The target was a relaxase/mobilization nuclease domain-containing protein from Flavobacteriaceae, possibly a single domain of it: MIARILYRKNVQGVLNYVLDKPHASVLGMGNIPKQILQYPKLLKHHFHFLGSRHESNKRFVHITLNLPHGEFLDDSKFCKLSEVYMQEMGYGEQPFVIVRHDDTKHEHIHIVSTRVKESGKLINNSHDFSVNRQFKNTWSKCLV

The starting design was a 64-residue minibinder: MKEFEKLEKELEKEFEEVMKKFMKKSKSAKSDEGRAKLIKEYKKKVQELFEKFLAKVKKAEAKQ

Co-folded model of the target and the binder:
């Protein structure tokens, strides 16, 4: 599995891209009111406010988790894997949403979150590459 | 159906107003304690909006 992380200043375009696909399904979330998931406009407002508490151009994250070619995980396992990934990245207390895209090329997950903590400070991203590298080699062990 | 859609529009409008209010408040919150207090107040307001919405939905369902 390959994890890729992109940093963004604004979240509305990311959420539009991730949620407005005809084959998008929300698998789960962390640390947001569950009722918000049913309402894309509310989810956008929620993240926009939470990230606006910091001025960084890198205050939002868009993560993709891509299965190796020919691999398949059901929604429950993919959601759990995504939750483990977010915990290892230091986002265990951050708001995030997990969305599966069912396209014909490969199975993948989109995760949208903010680096802005409740304190208004940013999560340190200096170790993101090393965490992604380790996860690539160990991801299947999280599901056993 | 028309009643549920009306309730959804109300929720969307009220939530957007809450977001705008708290974005404005966040510009004046300068201490770590002030920022933490602001986020707690925001979360409470969001929960209140959903509780209000759900109560109205239950009333609408009871009329069916």
């Amino acid at each position: 599995m390959i994890a890729r992380i992109l940093y963004r200043k604004n979240v509305q375009g990311v959420l539009n891209y991730v949620l407005d696909k005809p084959h998008a399904s929300v698998l789960g979330m962390g640390n947001i009111p569950k009722q918000i998931l049913q309402y894309p406009k509310l989810l956008k407002h929620h993240f926009h406010f939470l990230g606006s508490r910091h001025e960084s151009n890198k205050r939002f994250v868009h993560i993709t988790l891509n299965l190796p070619h020919g691999e398949f995980l059901d929604d429950s396992k993919f959601c759990k894997l995504s939750e483990v990934y977010m915990q290892e990245m230091g986002y265990g207390e951050q708001p995030f949403v997990i969305v599966r895209h069912d396209d014909t090329k490969h199975e993948h997950i989109h995760i949208v979150s903010t680096r802005v903590k409740e304190s208004g400070k940013l999560i340190n991203n200096s170790h993101d590459f090393s965490v992604n590298r380790q996860f690539k080699n160990t991801w299947s062990k999280c599901l056993v | 159906m028309k009643e549920f859609e009306k309730l959804e529009k109300e929720l969307e409008k009220e939530f957007e107003e809450v977001m705008k209010k708290f974005m404005k408040k966040s510009k004046s919150a300068k201490s770590d304690e002030g920022r933490a207090k602001l986020i707690k107040e925001y979360k409470k307001k969001v929960q209140e909006l959903f509780e209000k919405f759900l109560a109205k939905v239950k009333k609408a369902e009871a009329k069916q």

The site combined a helical face of the target, bearing Ile36, Leu42, His45, His46 and Phe49, with loop residues including Tyr39, Glu118, Ser119 and Lys121. The binder laid two helices against it. All structures and binding outcomes described here were computed, not measured. Each trial modified the incumbent, the best design up to that point.

The first trial changed valine 46 to phenylalanine and came out far behind in the prediction. Valine had only grazed the target's Pro33 and Ile36. The ring lay against target Phe49 instead, and the binder shifted, its Phe15 leaving Ile36. The extra bulk probably could not fit the original arrangement.

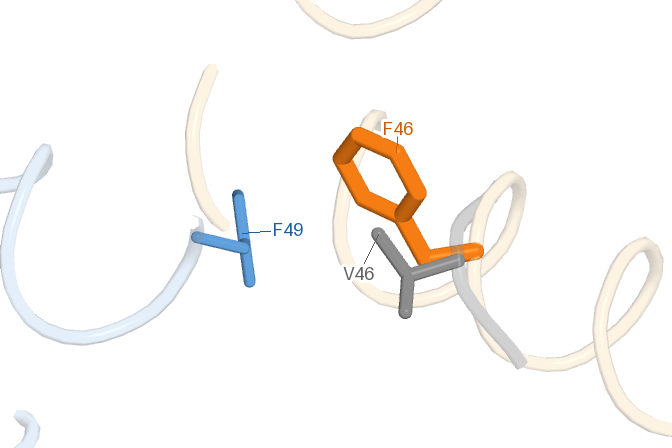
Valine 46 to phenylalanine near target Phe49, with the old binder laid onto the new pose, the old side chain gray, the new one orange and the target's residues blue. In every panel, a dashed line is a polar contact in that particular model; some don't hold up in repeat predictions, and the text doesn't count them.

Replacing arginine 35 with asparagine left predicted binding about level. Both side chains rested on target Ser119, and asparagine added a hydrogen bond to its backbone, to no evident advantage.

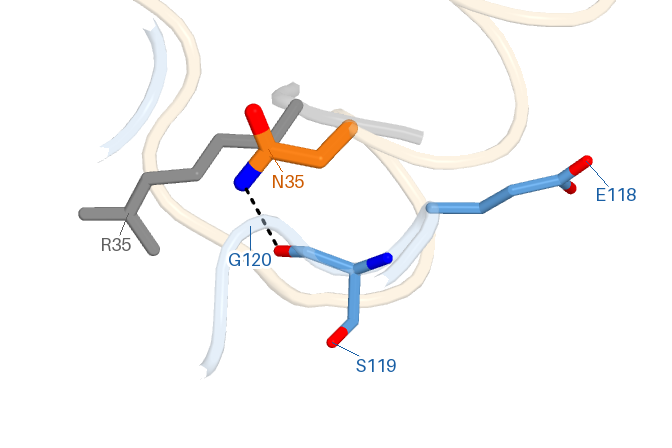
Arginine 35 to asparagine beside target Glu118, Ser119 and Gly120.

Phenylalanine 15 to isoleucine, methionine 19 to leucine and methionine 23 to histidine together gave a much poorer predicted binder. The original residues had lined the first helix, covering the target from Ile36 and Leu42 to Phe49 and Ser52. The variant could not be placed reliably, and no single replacement could be blamed.

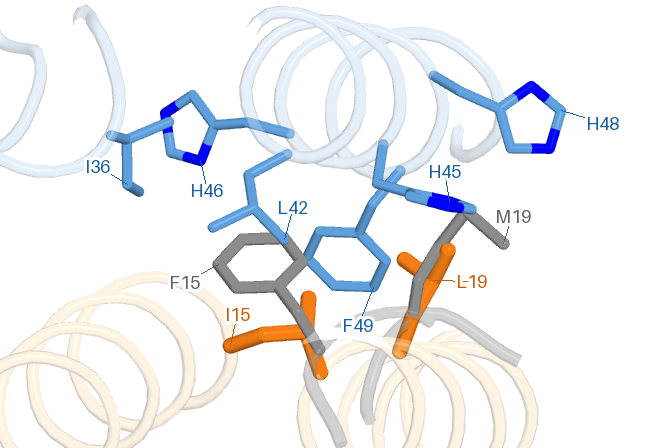
Phenylalanine 15 to isoleucine and methionine 19 to leucine, with target Ile36, Leu42, His45, His46, His48 and Phe49.

The next trial combined leucine 11 to tyrosine, aspartate 32 to tyrosine and valine 46 to aspartate, and fell far behind in the prediction. Leu11 had touched target Tyr39 and Leu42, and Asp32 had paired with target Lys121. Again no dependable binding arrangement emerged. A carboxylate near the target's nonpolar Pro33 and Ile36 was one plausible liability.

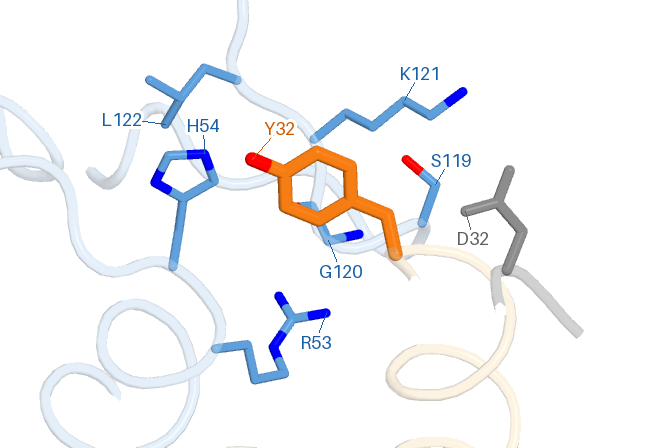
Aspartate 32 to tyrosine, laid onto the earlier design's pose, near target Arg53, His54 and Ser119 through Leu122.

Isoleucine 39 to glutamate made a far poorer predicted binder. Isoleucine had nestled against the target's Phe49, Arg53 and Glu118. Glutamate formed a salt bridge with Arg53 but also brought its negative charge close to Glu118, which lost its bridge to binder Lys43. Repulsion and the cost of shedding water probably outweighed the new ion pair.

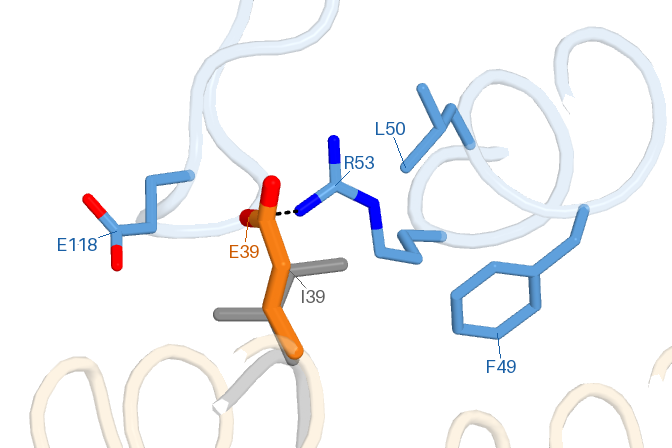
Isoleucine 39 to glutamate among target Phe49, Leu50, Arg53 and Glu118.

With methionine 19 to phenylalanine, aspartate 32 to glycine and phenylalanine 50 to proline, the design came out far behind in the prediction. Phe19 added contact with target Phe49, whereas Gly32 gave up the bridge to target Lys121. Pro50 kept the target's Gln35 but lost Ile36 and Leu42. Proline also disrupts helices, making it a likely contributor, though its effect was not isolated.

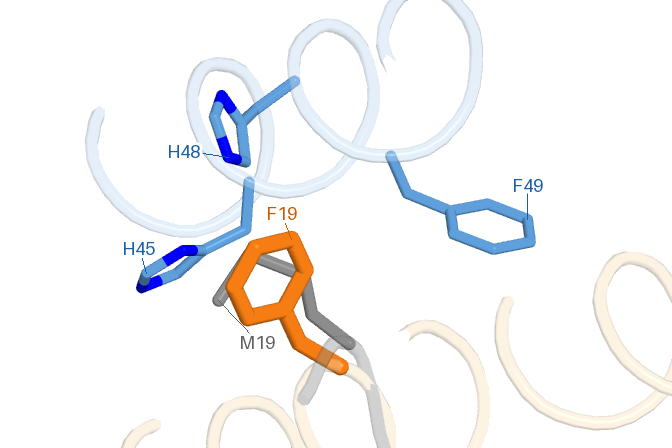
Methionine 19 to phenylalanine beside target His45, His48 and Phe49.

Glutamate 12 to phenylalanine yielded a better predicted binder, which became the incumbent. Glutamate had bridged to target Lys41 and touched Leu42. The ring lay against both and reached the target's Tyr39 too, suggesting that covering this patch was worth more than the ion pair. Elsewhere, the first helix lost some contact with the target's histidines, while binder Ala36 gained a backbone hydrogen bond to target Glu118.

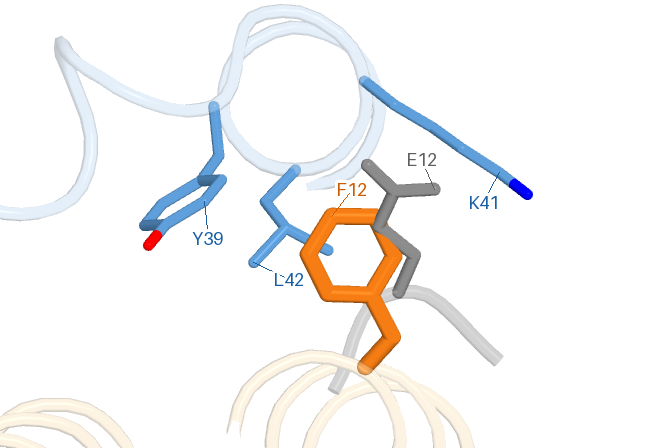
Glutamate 12 to phenylalanine with target Tyr39, Lys41 and Leu42.

Glutamate 48 to alanine, glutamate 51 to aspartate and phenylalanine 53 to histidine came out ahead in the prediction, and all were carried forward. Position 48 stayed clear of the target, and Asp51 merely brushed target Gln35. Where Phe53 had leaned on target Tyr39, His53 hydrogen-bonded to it, while binder Glu8 lost its own bond to that tyrosine. Binder Phe50 also reached Tyr39. The gain may have arisen there, but it belonged to the group as a whole.

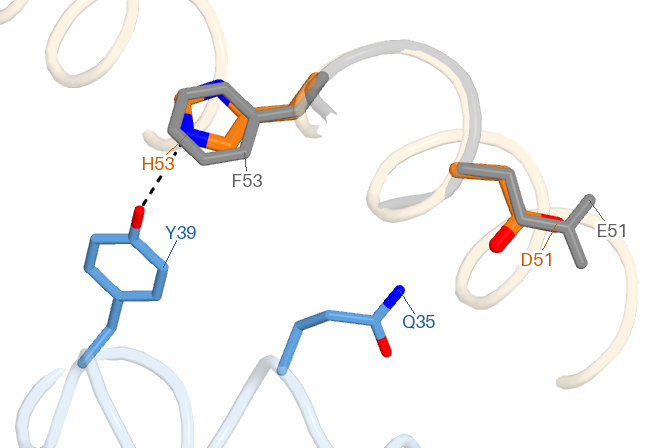
Phenylalanine 53 to histidine and glutamate 51 to aspartate near target Gln35 and Tyr39.

Arginine 35 to asparagine, tried on the new incumbent, made no appreciable difference to predicted binding. This time arginine held the hydrogen bond to the backbone of target Ser119, and asparagine only touched that residue. The bond seemed to matter little, whether gained or lost.

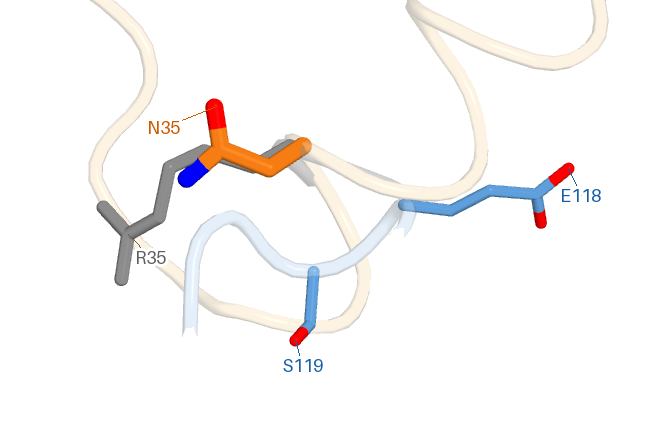
Arginine 35 to asparagine beside target Glu118 and Ser119.

The prediction held steady on changing glutamate 61 to arginine. Neither residue made lasting contact with the target, which presumably explained why a charge reversal passed unnoticed.

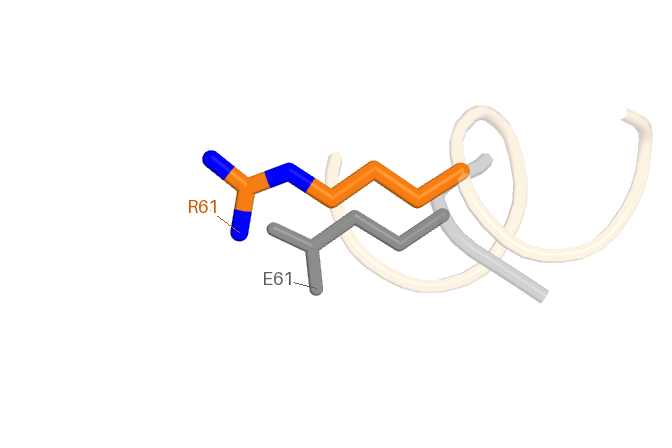
Glutamate 61 to arginine, with no target residue close enough to be drawn.

Aspartate 32 to tyrosine, arginine 35 to asparagine and glutamine 47 to isoleucine together drew level with the incumbent in the prediction. Tyr32 stayed against the target's Ser119 and Lys121 without the salt bridge, Asn35 lacked the bond to Ser119, and Ile47 scarcely reached target Pro33. The tolerance of Tyr32 here suggested that the earlier setback involving it owed more to the replacements at 11 or 46.

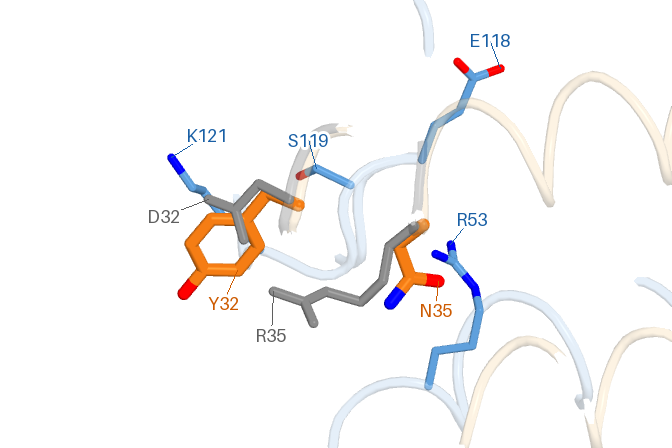
Aspartate 32 to tyrosine and arginine 35 to asparagine near target Arg53, Glu118, Ser119 and Lys121.

Phenylalanine 15 to tryptophan produced a much poorer predicted binder. Both rings met the target's Ile36, Leu42 and His46, and binder Glu16 lost a hydrogen bond to target His45. These contacts did little to explain so large a drop, though the bigger indole may have fitted badly.

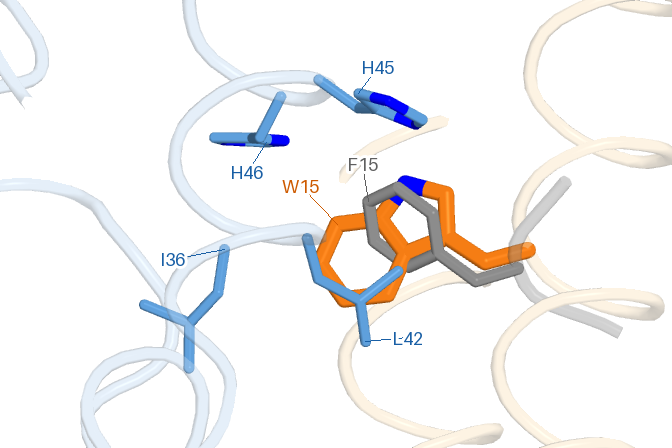
Phenylalanine 15 to tryptophan among target Ile36, Leu42, His45 and His46.

Changing phenylalanine 50 to glutamine put the design far behind in the prediction. The ring had spanned the target's Pro33, Gln35, Ile36, Tyr39 and Leu42, of which glutamine retained only Gln35. As with proline at this position, a largely nonpolar patch lost its cover, the probable cause of the decline.

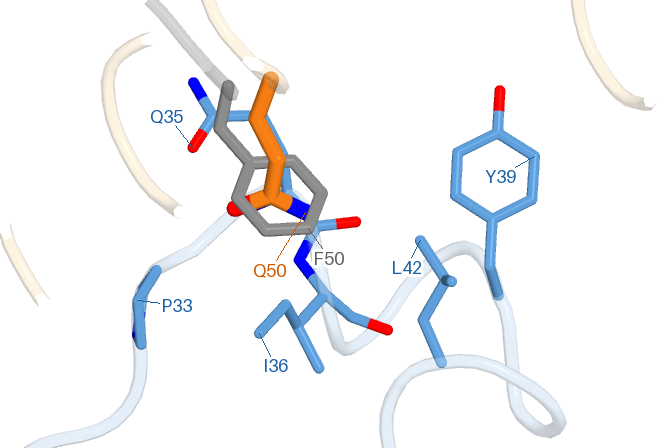
Phenylalanine 50 to glutamine with target Pro33, Gln35, Ile36, Tyr39 and Leu42.

Aspartate 32 to leucine was neither a better nor a poorer predicted binder. Leucine still touched the target's Ser119 and Lys121, but the salt bridge disappeared, as did nearby hydrogen bonds from binder Arg35 and Ala36. Polar contacts at this edge appeared dispensable.

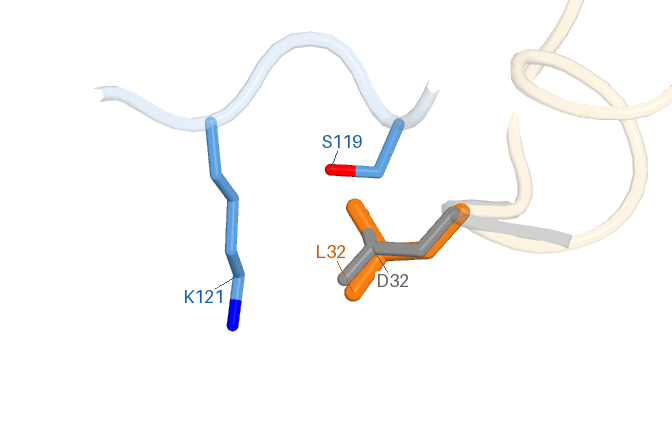
Aspartate 32 to leucine beside target Ser119 and Lys121.

Shortening isoleucine 39 to valine left the prediction essentially unchanged. Valine kept the target's Arg53 and Glu118 but no longer reached Phe49 or Leu50. Since this lost packing was tolerated, glutamate's earlier penalty more likely came from its charge.

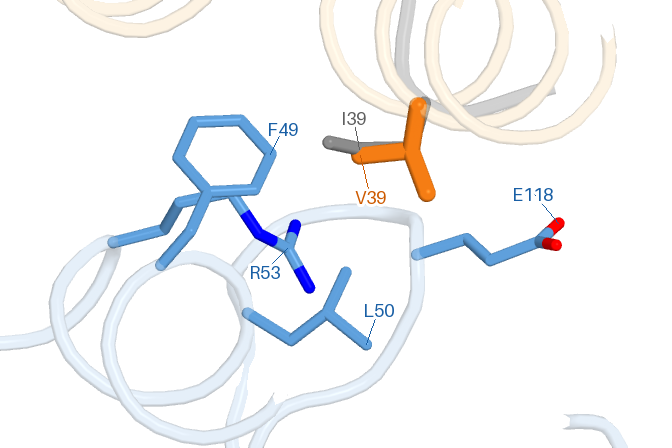
Isoleucine 39 to valine among target Phe49, Leu50, Arg53 and Glu118.

Methionine 19 to tyrosine, valine 46 to leucine and lysine 63 to alanine came out behind in the prediction. Tyr19 preserved contact with the target's His45 and Phe49 and added a hydrogen bond to His48. Leu46 skimmed target Ile36 and His46, while position 63 remained out of reach. Binder Leu11 lost target Leu42, and binder Phe12 lost target Lys41, so added bulk may have unsettled the first helix, although the cause was not isolated.

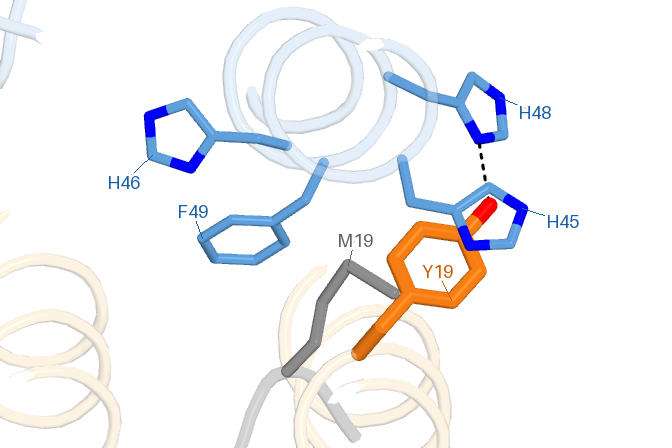
Methionine 19 to tyrosine with target His45, His46, His48 and Phe49.

The best design overall carried glutamate 12 to phenylalanine, glutamate 48 to alanine, glutamate 51 to aspartate and phenylalanine 53 to histidine. It was a better predicted binder than the start, with a confidently modelled interface: MKEFEKLEKELFKEFEEVMKKFMKKSKSAKSDEGRAKLIKEYKKKVQALFDKHLAKVKKAEAKQ

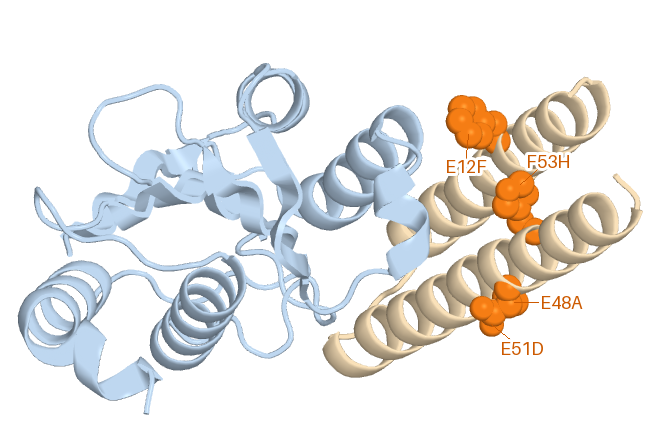
The final complex, with the target pale blue, the binder pale orange and the side chains that differ from the start as orange spheres.

The predictions favored well-fitted nonpolar cover of the target's Ile36, Tyr39 and Leu42, supplied by phenylalanines at binder positions 12, 15 and 50, with Leu11 alongside. They favored a small, uncharged side chain at 39, either isoleucine or valine, and no tested replacement improved on Val46. Histidine at 53 could hydrogen-bond to target Tyr39, though it was favored only as part of a group. Binder Met19, Met23 and Tyr42 covered target Phe49, but were never tested singly. Positions 32, 35 and 61 tolerated changes of charge. The replacements to avoid, on these predictions, were a larger ring at 15, an aromatic at 46, loss of the ring at 50, and a negative charge at 39 beside the target's Glu118.